# Fitting a nanobody to a RelE/ParE family toxin

The starting design is a nanobody that sets all three binding loops against a largely helical surface of its target, a type II toxin-antitoxin system RelE/ParE family toxin from Pseudomonadota. Every structure and outcome here is computed, and none comes from an experiment.

Target sequence: MRIFKTKWFNREAKSHAIKDDELSEAIKAVLQGKADNLGGGVYKKRLNQNRDRAIVLAKGGEHWFYTFLYAKQDMANISYRELAGFRELAKHYACLTAPQITALIHSKELVEVLHDSKN

Starting nanobody: EVQLVESGGRLVRTGGSLRLSCAASGFIDSIHSMGWFRQAPGKEREVVAAISVTNSITWHADFVKGRFTISRDNAKNTVYLQMNSLKPEDTAVYYCAASSLGRVGRPRDAMYWGQGTQVTVSS

Structure prediction before any mutation:
Amino acid sequence: MRIFKTKWFNREAKSHAIKDDELSEAIKAVLQGKADNLGGGVYKKRLNQNRDRAIVLAKGGEHWFYTFLYAKQDMANISYRELAGFRELAKHYACLTAPQITALIHSKELVEVLHDSKN
Amino acid sequence: EVQLVESGGRLVRTGGSLRLSCAASGFIDSIHSMGWFRQAPGKEREVVAAISVTNSITWHADFVKGRFTISRDNAKNTVYLQMNSLKPEDTAVYYCAASSLGRVGRPRDAMYWGQGTQVTVSS
């Protein structure tokens, strides 16, 4: 299992001082069922250390992709169109091959999160 | 490493029509939505229309509904904005935007921007 941030998410996470350790913690909680399953491989979860923020995850095969970061007040009002967009993105990620993922990492369109970081 | 190149902006008369183009090149595998924004002098950049490149769902701002239509040519990785019934208040620099998100609706949603193309609508 590998965990990635999109380029967009990485920029936003940096601007809000959200560190990879918190993202690794969030994934562990998602695997324990401690997240909202929105269907179609899309999950949302409020961050523990940045409680005014929430993340949107896409499950693509055995891999996880951090795709979106938004303010807590927006979580209750995710529109049908927004959710449809996230589901299509999850479907796209589920179809990525290993060579395609490697190319995205090399182009810096994906940034990997360390899975077992003790930091 | 995605480049967006807009073209088609020019001076037109009120009531006229214009078609803008935005060609995407470079490493486009990461692009899942594209859209058009505009910025008039002294105003903030605002979304005009957007399209999801994964399922071709479109969205148009209320102030252009019925007049502007976004479309996409999948084979050319090109997005178009057909602008009809143009008004002086449509005068602005029009920017193409692209994102790894499934939808681009705010400027901060965009990862890539074109240089902009000037549209001027005269009385």
């Amino acid at each position: 299992m590998r965990i990635f941030k999109t380029k967009w998410f990485n920029r936003e996470a940096k601007s809000h001082a959200i560190k990879d350790d918190e993202l690794s913690e969030a994934i562990k909680a998602v695997l324990q069922g401690k997240a909202d399953n929105l269907g179609g491989g899309v999950y949302k979860k409020r961050l523990n250390q940045n409680r005014d923020r929430a993340i949107v995850l896409a499950k693509g095969g055995e891999h996880w992709f951090y795709t979106f970061l938004y303010a807590k007040q927006d979580m209750a009002n995710i529109s049908y169109r927004e959710l449809a967009g996230f589901r299509e993105l999850a479907k796209h990620y589920a179809c990525l091959t290993a060579p395609q993922i490697t190319a995205l990492i090399h182009s810096k369109e994906l940034v990997e999160v360390l899975h077992d970081s003790k930091n | 490493e995605v480049q967006l190149v807009e073209s088609g902006g020019r001076l037109v008369r009120t009531g006229g029509s214009l078609r803008l183009s935005c060609a995407a090149s470079g490493f486009i595998d990461s692009i899942h939505s594209m859209g058009w924004f505009r910025q008039a002098p002294g105003k903030e950049r605002e979304v005009v229309a957007a399209i999801s490149v994964t399922n071709s769902i479109t969205w148009h701002a209320d102030f252009v509904k019925g007049r502007f239509t976004i479309s996409r040519d999948n084979a050319k990785n090109t997005v178009y904005l057909q602008m009809n019934s143009l008004k002086p208040e449509d005068t602005a620099v029009y920017y193409c935007a692209a994102s790894s998100l499934g939808r681009v609706g705010r400027p901060r949603d965009a990862m890539y921007w074109g240089q902009g193309t000037q549209v001027t609508v005269s009385s």

Numbering runs sequentially along each chain, without an antibody scheme. CDR1 lies against target His92, Leu104 and Glu109, CDR2 against target Arg81 and Glu88, and CDR3 against target Lys7, Trp8, Arg11 and Phe68. Residues not marked as the target's belong to the nanobody.

## CDR3 around target Trp8

What does Met111Asp do, given that the methionine rests against target Lys7, Trp8 and Arg11?

It is predicted to diminish binding, so the starting design remains the running best. The variant cannot be placed reliably, leaving no contacts to explain why.

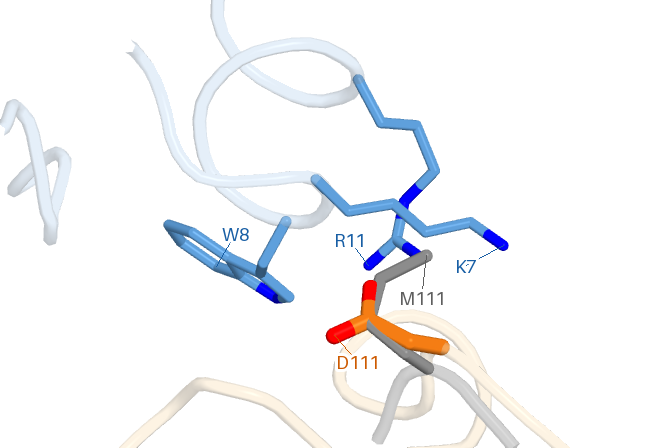
Met111Asp beside target Lys7, Trp8 and Arg11, with the old side chain gray, the new one orange and target residues blue. Dashes in these pictures mark polar contacts in a single prediction; the description keeps to bonds found in a majority of the models.

Leu101 leans on target Trp8 and Phe68. How does Leu101Asn fare?

Predicted binding hardly changes, and leucine stays. Asparagine only grazes those rings, while Arg103 picks up target Phe68, perhaps compensating.

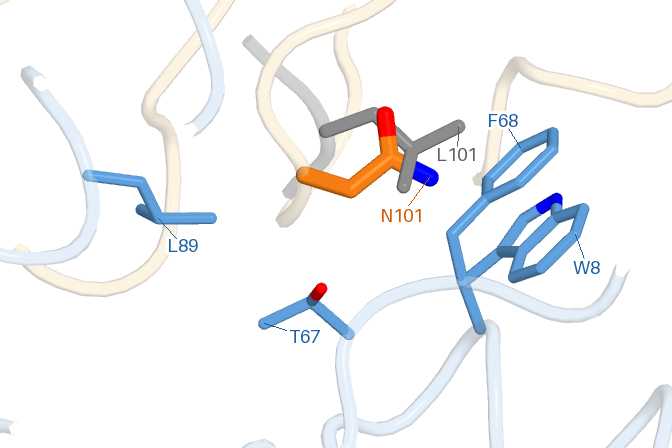
Leu101Asn near target Trp8, Thr67, Phe68 and Leu89.

Arg106 brushes target Phe68, while Arg108 makes backbone hydrogen bonds to target Trp8 and Arg11 and a salt bridge with target Glu12. What follows from Arg106Ser with Arg108Tyr?

The variant is less likely to bind, by the model, and is dropped. Its placement is uncertain. Removing the charge that pairs with target Glu12 may contribute, though neither mutation is tested alone.

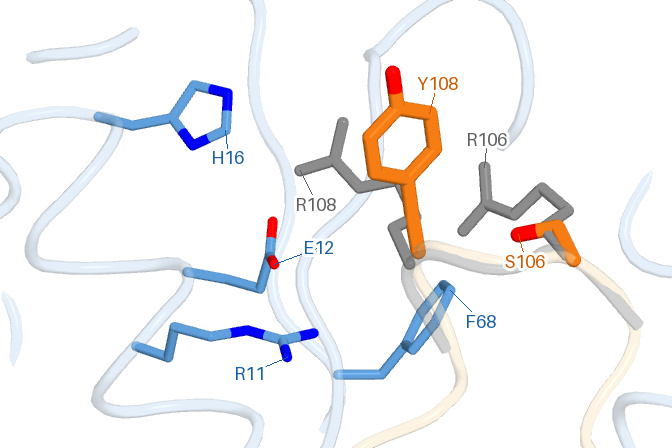
Arg108Tyr and Arg106Ser laid onto the earlier pose, near target Arg11, Glu12, His16 and Phe68.

What about Gly102Asp with Tyr112Gln, where the glycine skims target Gly85 and Leu89 and the tyrosine hydrogen-bonds to target Lys7 and Glu109?

The pair is predicted to diminish binding and is set aside. No dependable pose emerges, so either the added charge or the lost tyrosine could be responsible.

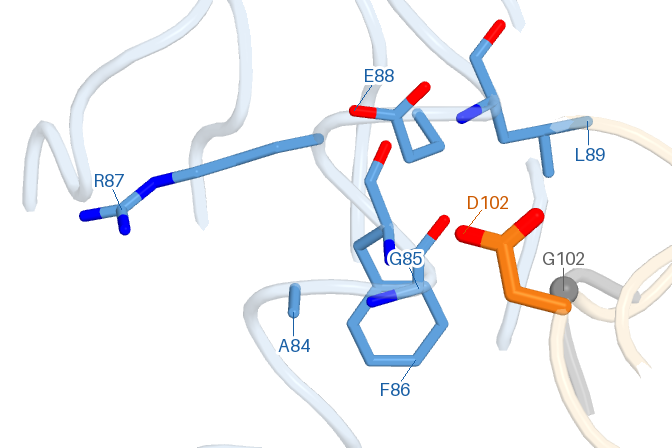
Gly102Asp laid onto the earlier pose, beside target Ala84 through Leu89.

## CDR2 and CDR3 along the target's helices

Thr54 sits against target Glu88, and Gly102 lies just within reach of target Gly85 and Leu89. What comes of Thr54Gly with Gly102Tyr?

Together they are predicted to boost binding, giving a new running best. Tyr102 hydrogen-bonds to target Glu82 and covers target Gly85 and Phe86, while Gly54 keeps little contact. The ring plausibly fills space over the target's glycine, although this round cannot divide the credit.

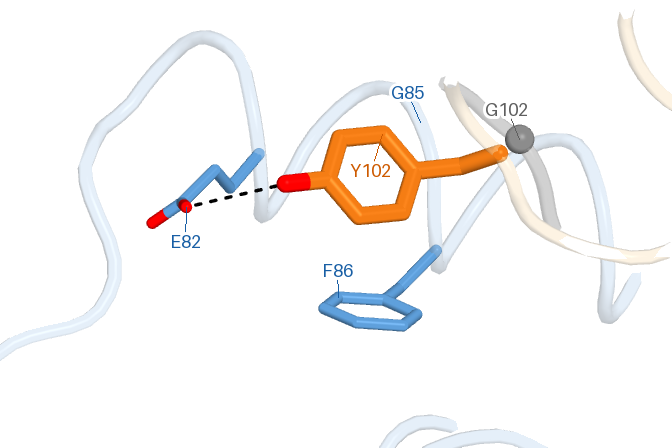
Gly102Tyr with target Glu82, Gly85 and Phe86.

In this new setting Leu101 still meets target Trp8 and Phe68. What does Leu101Asn do here?

Binding is about as likely as before, by the model, and the mutation is not kept. Asparagine now rests on both rings, suggesting that a hydrophobic side chain is optional.

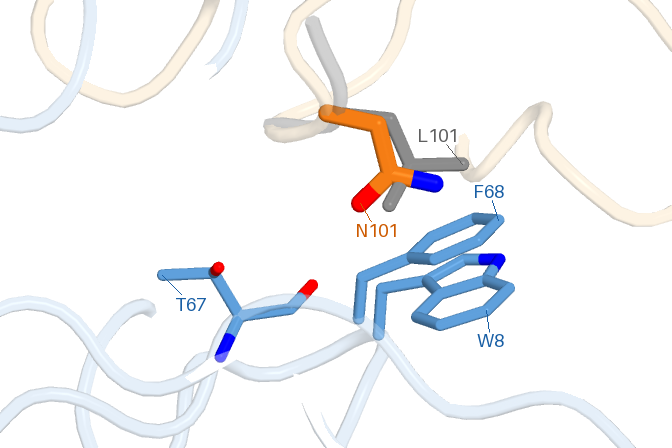
Leu101Asn beside target Trp8, Thr67 and Phe68.

## CDR1 near target His92

Asp29 makes a backbone hydrogen bond to target His92, hydrogen-bonds to target Gln100 and touches target Leu104. How does Asp29Leu turn out?

The design is far more likely to bind, by the model, and becomes the running best. Leu29 has no lasting target contact, but its neighbours rearrange. Ser30 trades target Glu109 for a backbone hydrogen bond to target His92, Ile31 meets target Leu104, and His32 hydrogen-bonds to target Glu109. Removing aspartate probably lets the loop settle more favorably.

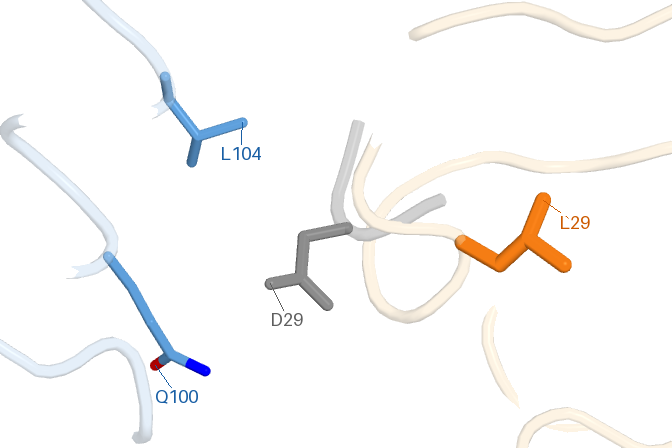
Asp29Leu near target Gln100 and Leu104.

## The loops facing target Glu88 and Trp8

Val53 nestles against target Glu88, Leu89 and His92, and Asp109 hydrogen-bonds to target Trp8. What happens with Val53Pro and Asp109Val?

They are predicted to diminish binding greatly and are discarded. Val109 touches target Trp8 without a hydrogen bond, and Ser100 loses its bond to that residue's backbone. CDR2 also loses bonds to target Glu88 and Arg81. These losses apparently outweigh gains such as a salt bridge from Arg106 to target Glu82.

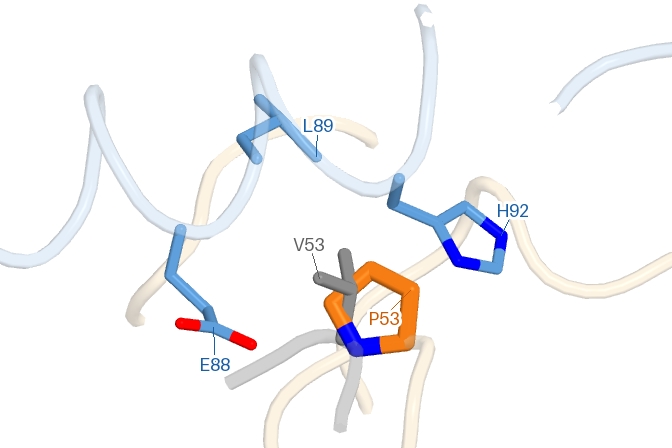
Val53Pro facing target Glu88, Leu89 and His92.

Starting from those same contacts, what do Val53Gln and Asp109Phe give?

By the model, this variant is far less likely to bind, so it is dropped. Phe109 lies against target Trp8 and Phe68, and position 53 leaves target Glu88. Hydrogen bonds at positions 58, 100 and 109 disappear, and the extra packing seems a poor substitute.

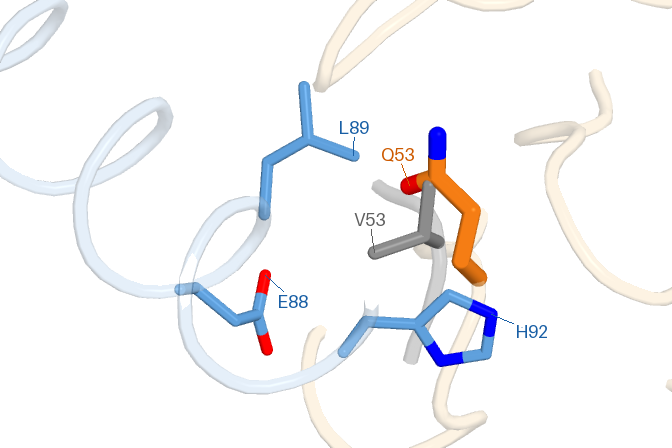
Val53Gln facing target Glu88, Leu89 and His92.

How does Leu101Pro behave where leucine contacts target Trp8 and Phe68?

Proline is predicted to diminish binding sharply and is not kept. It touches both rings, but Ser100 loses its hydrogen bond to target Trp8, as does Tyr102 to target Glu82. Since asparagine is tolerated, proline's constrained backbone is the likely cause.

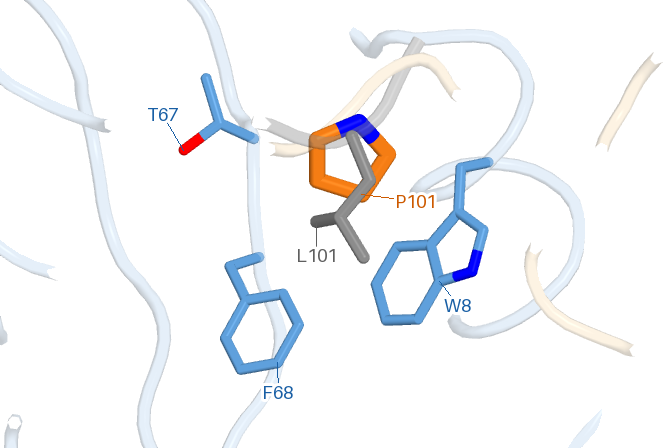
Leu101Pro beside target Trp8, Thr67 and Phe68.

Ser30 has a backbone hydrogen bond to target His92, and Ile57 touches target Ala84. What is the effect of Ser30Thr with Ile57Val?

Predicted binding holds level, and the running best stands. Both contacts survive, as suits such similar side chains, and Val57 also reaches target Arg81.

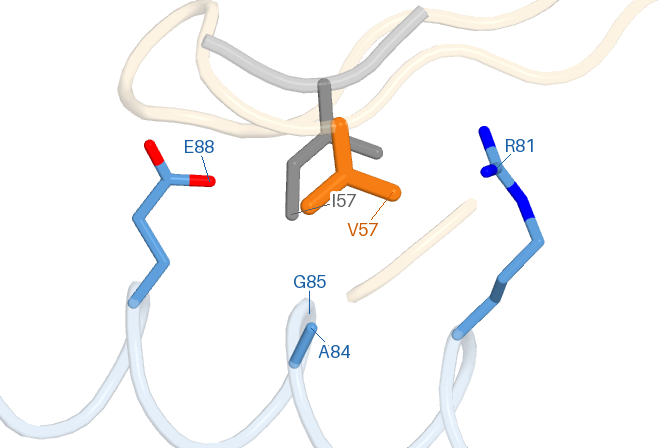
Ile57Val near target Arg81, Ala84, Gly85 and Glu88.

What if Ile57Val, at target Ala84, comes instead with Asp109Gly, at the hydrogen bond to target Trp8?

Binding becomes far less likely, by the model, and both are discarded. Val57 keeps its contact, but Gly109 scarcely reaches target Trp8 and Met111 leaves target Arg11. Valine's tolerance in the previous round points to the missing aspartate.

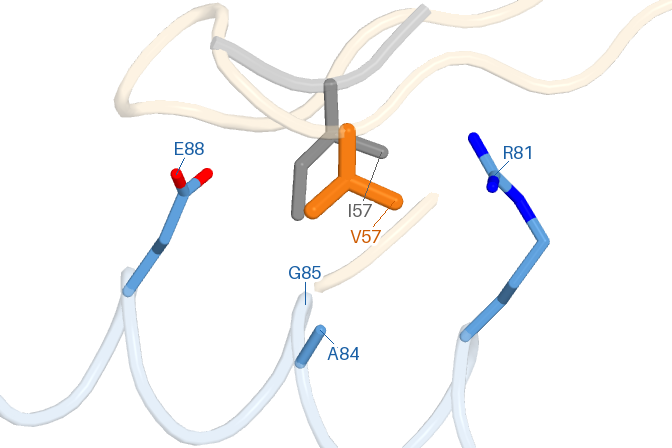
Ile57Val with target Arg81, Ala84, Gly85 and Glu88.

## CDR1 at target Leu104

Ile28 lies against target Gln100 and Leu104. What does Ile28Leu change?

Predicted binding is essentially unchanged, so isoleucine stays. Leucine meets the same residues, suggesting that either shape fits.

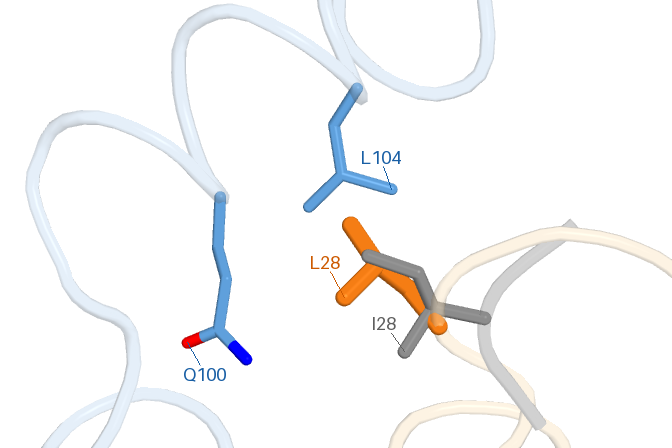
Ile28Leu beside target Gln100 and Leu104.

## CDR3 and its neighbouring loops

Ser100 hydrogen-bonds to the backbone of target Trp8, and Tyr102 to target Glu82. How do Ser100Gly and Tyr102Phe fare?

The pair is predicted to diminish binding and is left behind. Phe102 preserves the ring's packing, but both hydrogen bonds vanish, along with Asp109's to target Trp8. One or both hydroxyl groups probably matter.

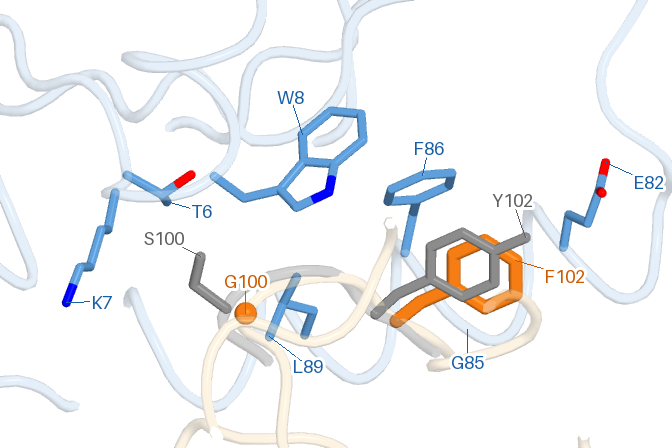
Tyr102Phe and Ser100Gly among target residues including Trp8, Glu82, Phe86 and Leu89.

What does Leu101Ile do at the leucine's contact with target Trp8 and Phe68?

The model finds binding about equally likely, and leucine remains. Isoleucine touches both rings, consistent with a position that accepts several side chains.

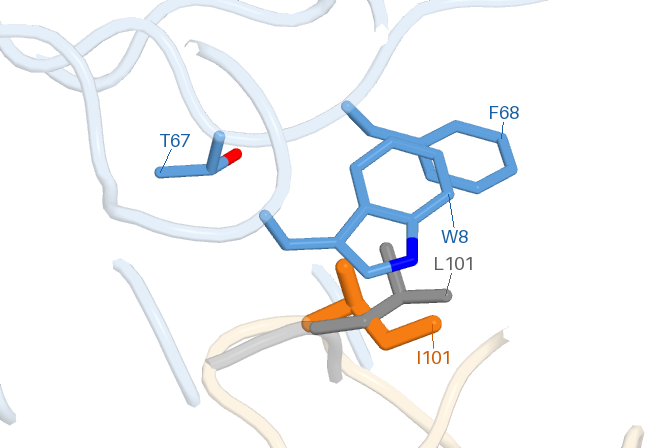
Leu101Ile beside target Trp8, Thr67 and Phe68.

Ser100 and Asp109 both hydrogen-bond to target Trp8. What results from Ser100Val with Asp109Pro?

This design is much less likely to bind, by the model, and is dropped. It has no trustworthy pose, but neither new side chain can hydrogen-bond, which may explain the loss.

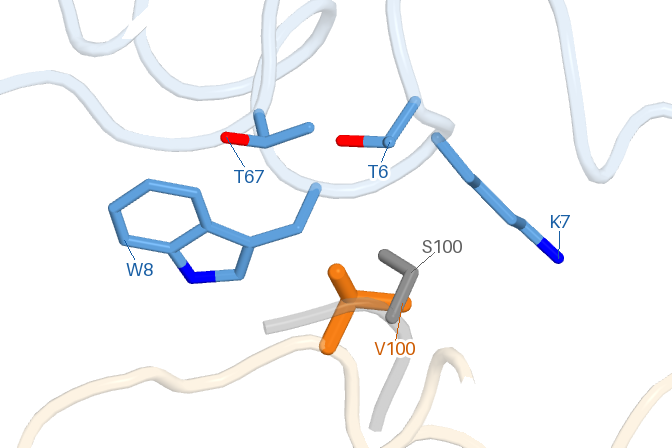
Ser100Val near target Thr6, Lys7, Trp8 and Thr67.

Val53 contacts target Glu88, Leu89 and His92, while Ser100 bonds to target Trp8. What about Val53Pro with Ser100Gly?

They are predicted to diminish binding, and neither is kept. Pro53 retains only target Leu89, and Gly100 lacks serine's hydrogen bond. Either loss could contribute.

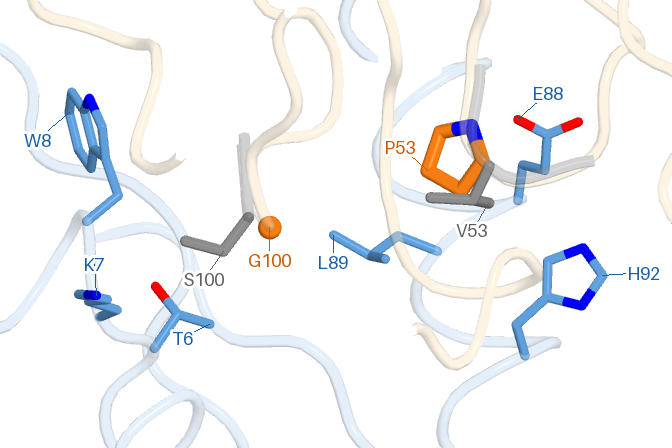
Val53Pro and Ser100Gly with target residues including Trp8, Glu88, Leu89 and His92.

Leu29 has no stable target partner, and Met111 rests on target Lys7, Trp8 and Arg11. What do Leu29Phe and Met111Asp do together?

They are predicted to boost binding, and both join the running best. Asp111 touches target Lys7 and forms a salt bridge with target Arg11. Phe29 finds no lasting contact, though Ile31 gains target His92. Charge pairing may help, but Met111Asp alone fares worse in the starting design, so any benefit appears to depend on other mutations, and Phe29 may be responsible instead.

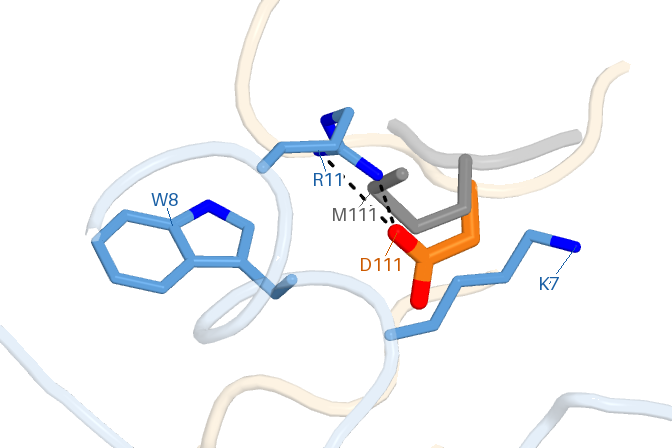
Met111Asp with target Lys7, Trp8 and Arg11.

## The whole interface

The best design overall carries Asp29Phe, Thr54Gly, Gly102Tyr and Met111Asp. By the model, it has a confident interface and is far more likely to bind than the start.

Its sequence: EVQLVESGGRLVRTGGSLRLSCAASGFIFSIHSMGWFRQAPGKEREVVAAISVGNSITWHADFVKGRFTISRDNAKNTVYLQMNSLKPEDTAVYYCAASSLYRVGRPRDADYWGQGTQVTVSS

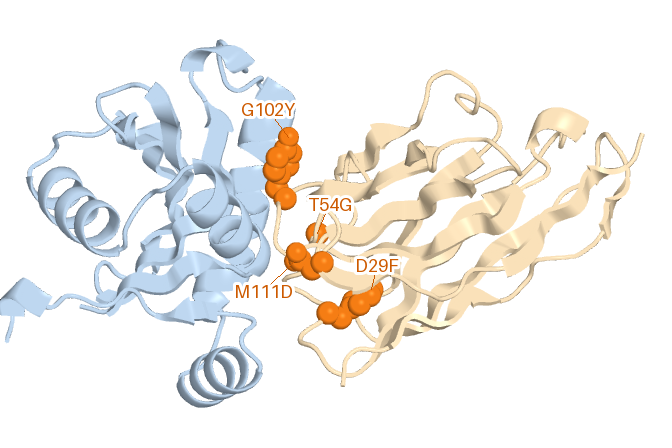
The final complex, with the target pale blue, the nanobody pale orange and side chains that differ from the start as orange spheres.

In CDR3, the predictions favor hydrogen-bonding partners for target Trp8, namely Ser100 and Asp109, and a tyrosine at 102 that covers target Gly85 and Phe86 while bonding to target Glu82. Arg108 and Tyr112 seem worth keeping, although each is replaced only in a pair. Aspartate at 111 suits target Arg11 in the final setting.

In CDR1, they favor leucine or phenylalanine over aspartate at 29, with aliphatic residues at 28 and 31 against target Leu104 and His32 bonding to target Glu109. In CDR2, the favored design sets Val53 against target Leu89 and His92, while Ser52, the Gly54 backbone and Ser56 hydrogen-bond to target Glu88.

The predictions argue against proline at the otherwise tolerant position 101, and against trading the hydrogen bonds around target Trp8 for hydrophobic contact alone.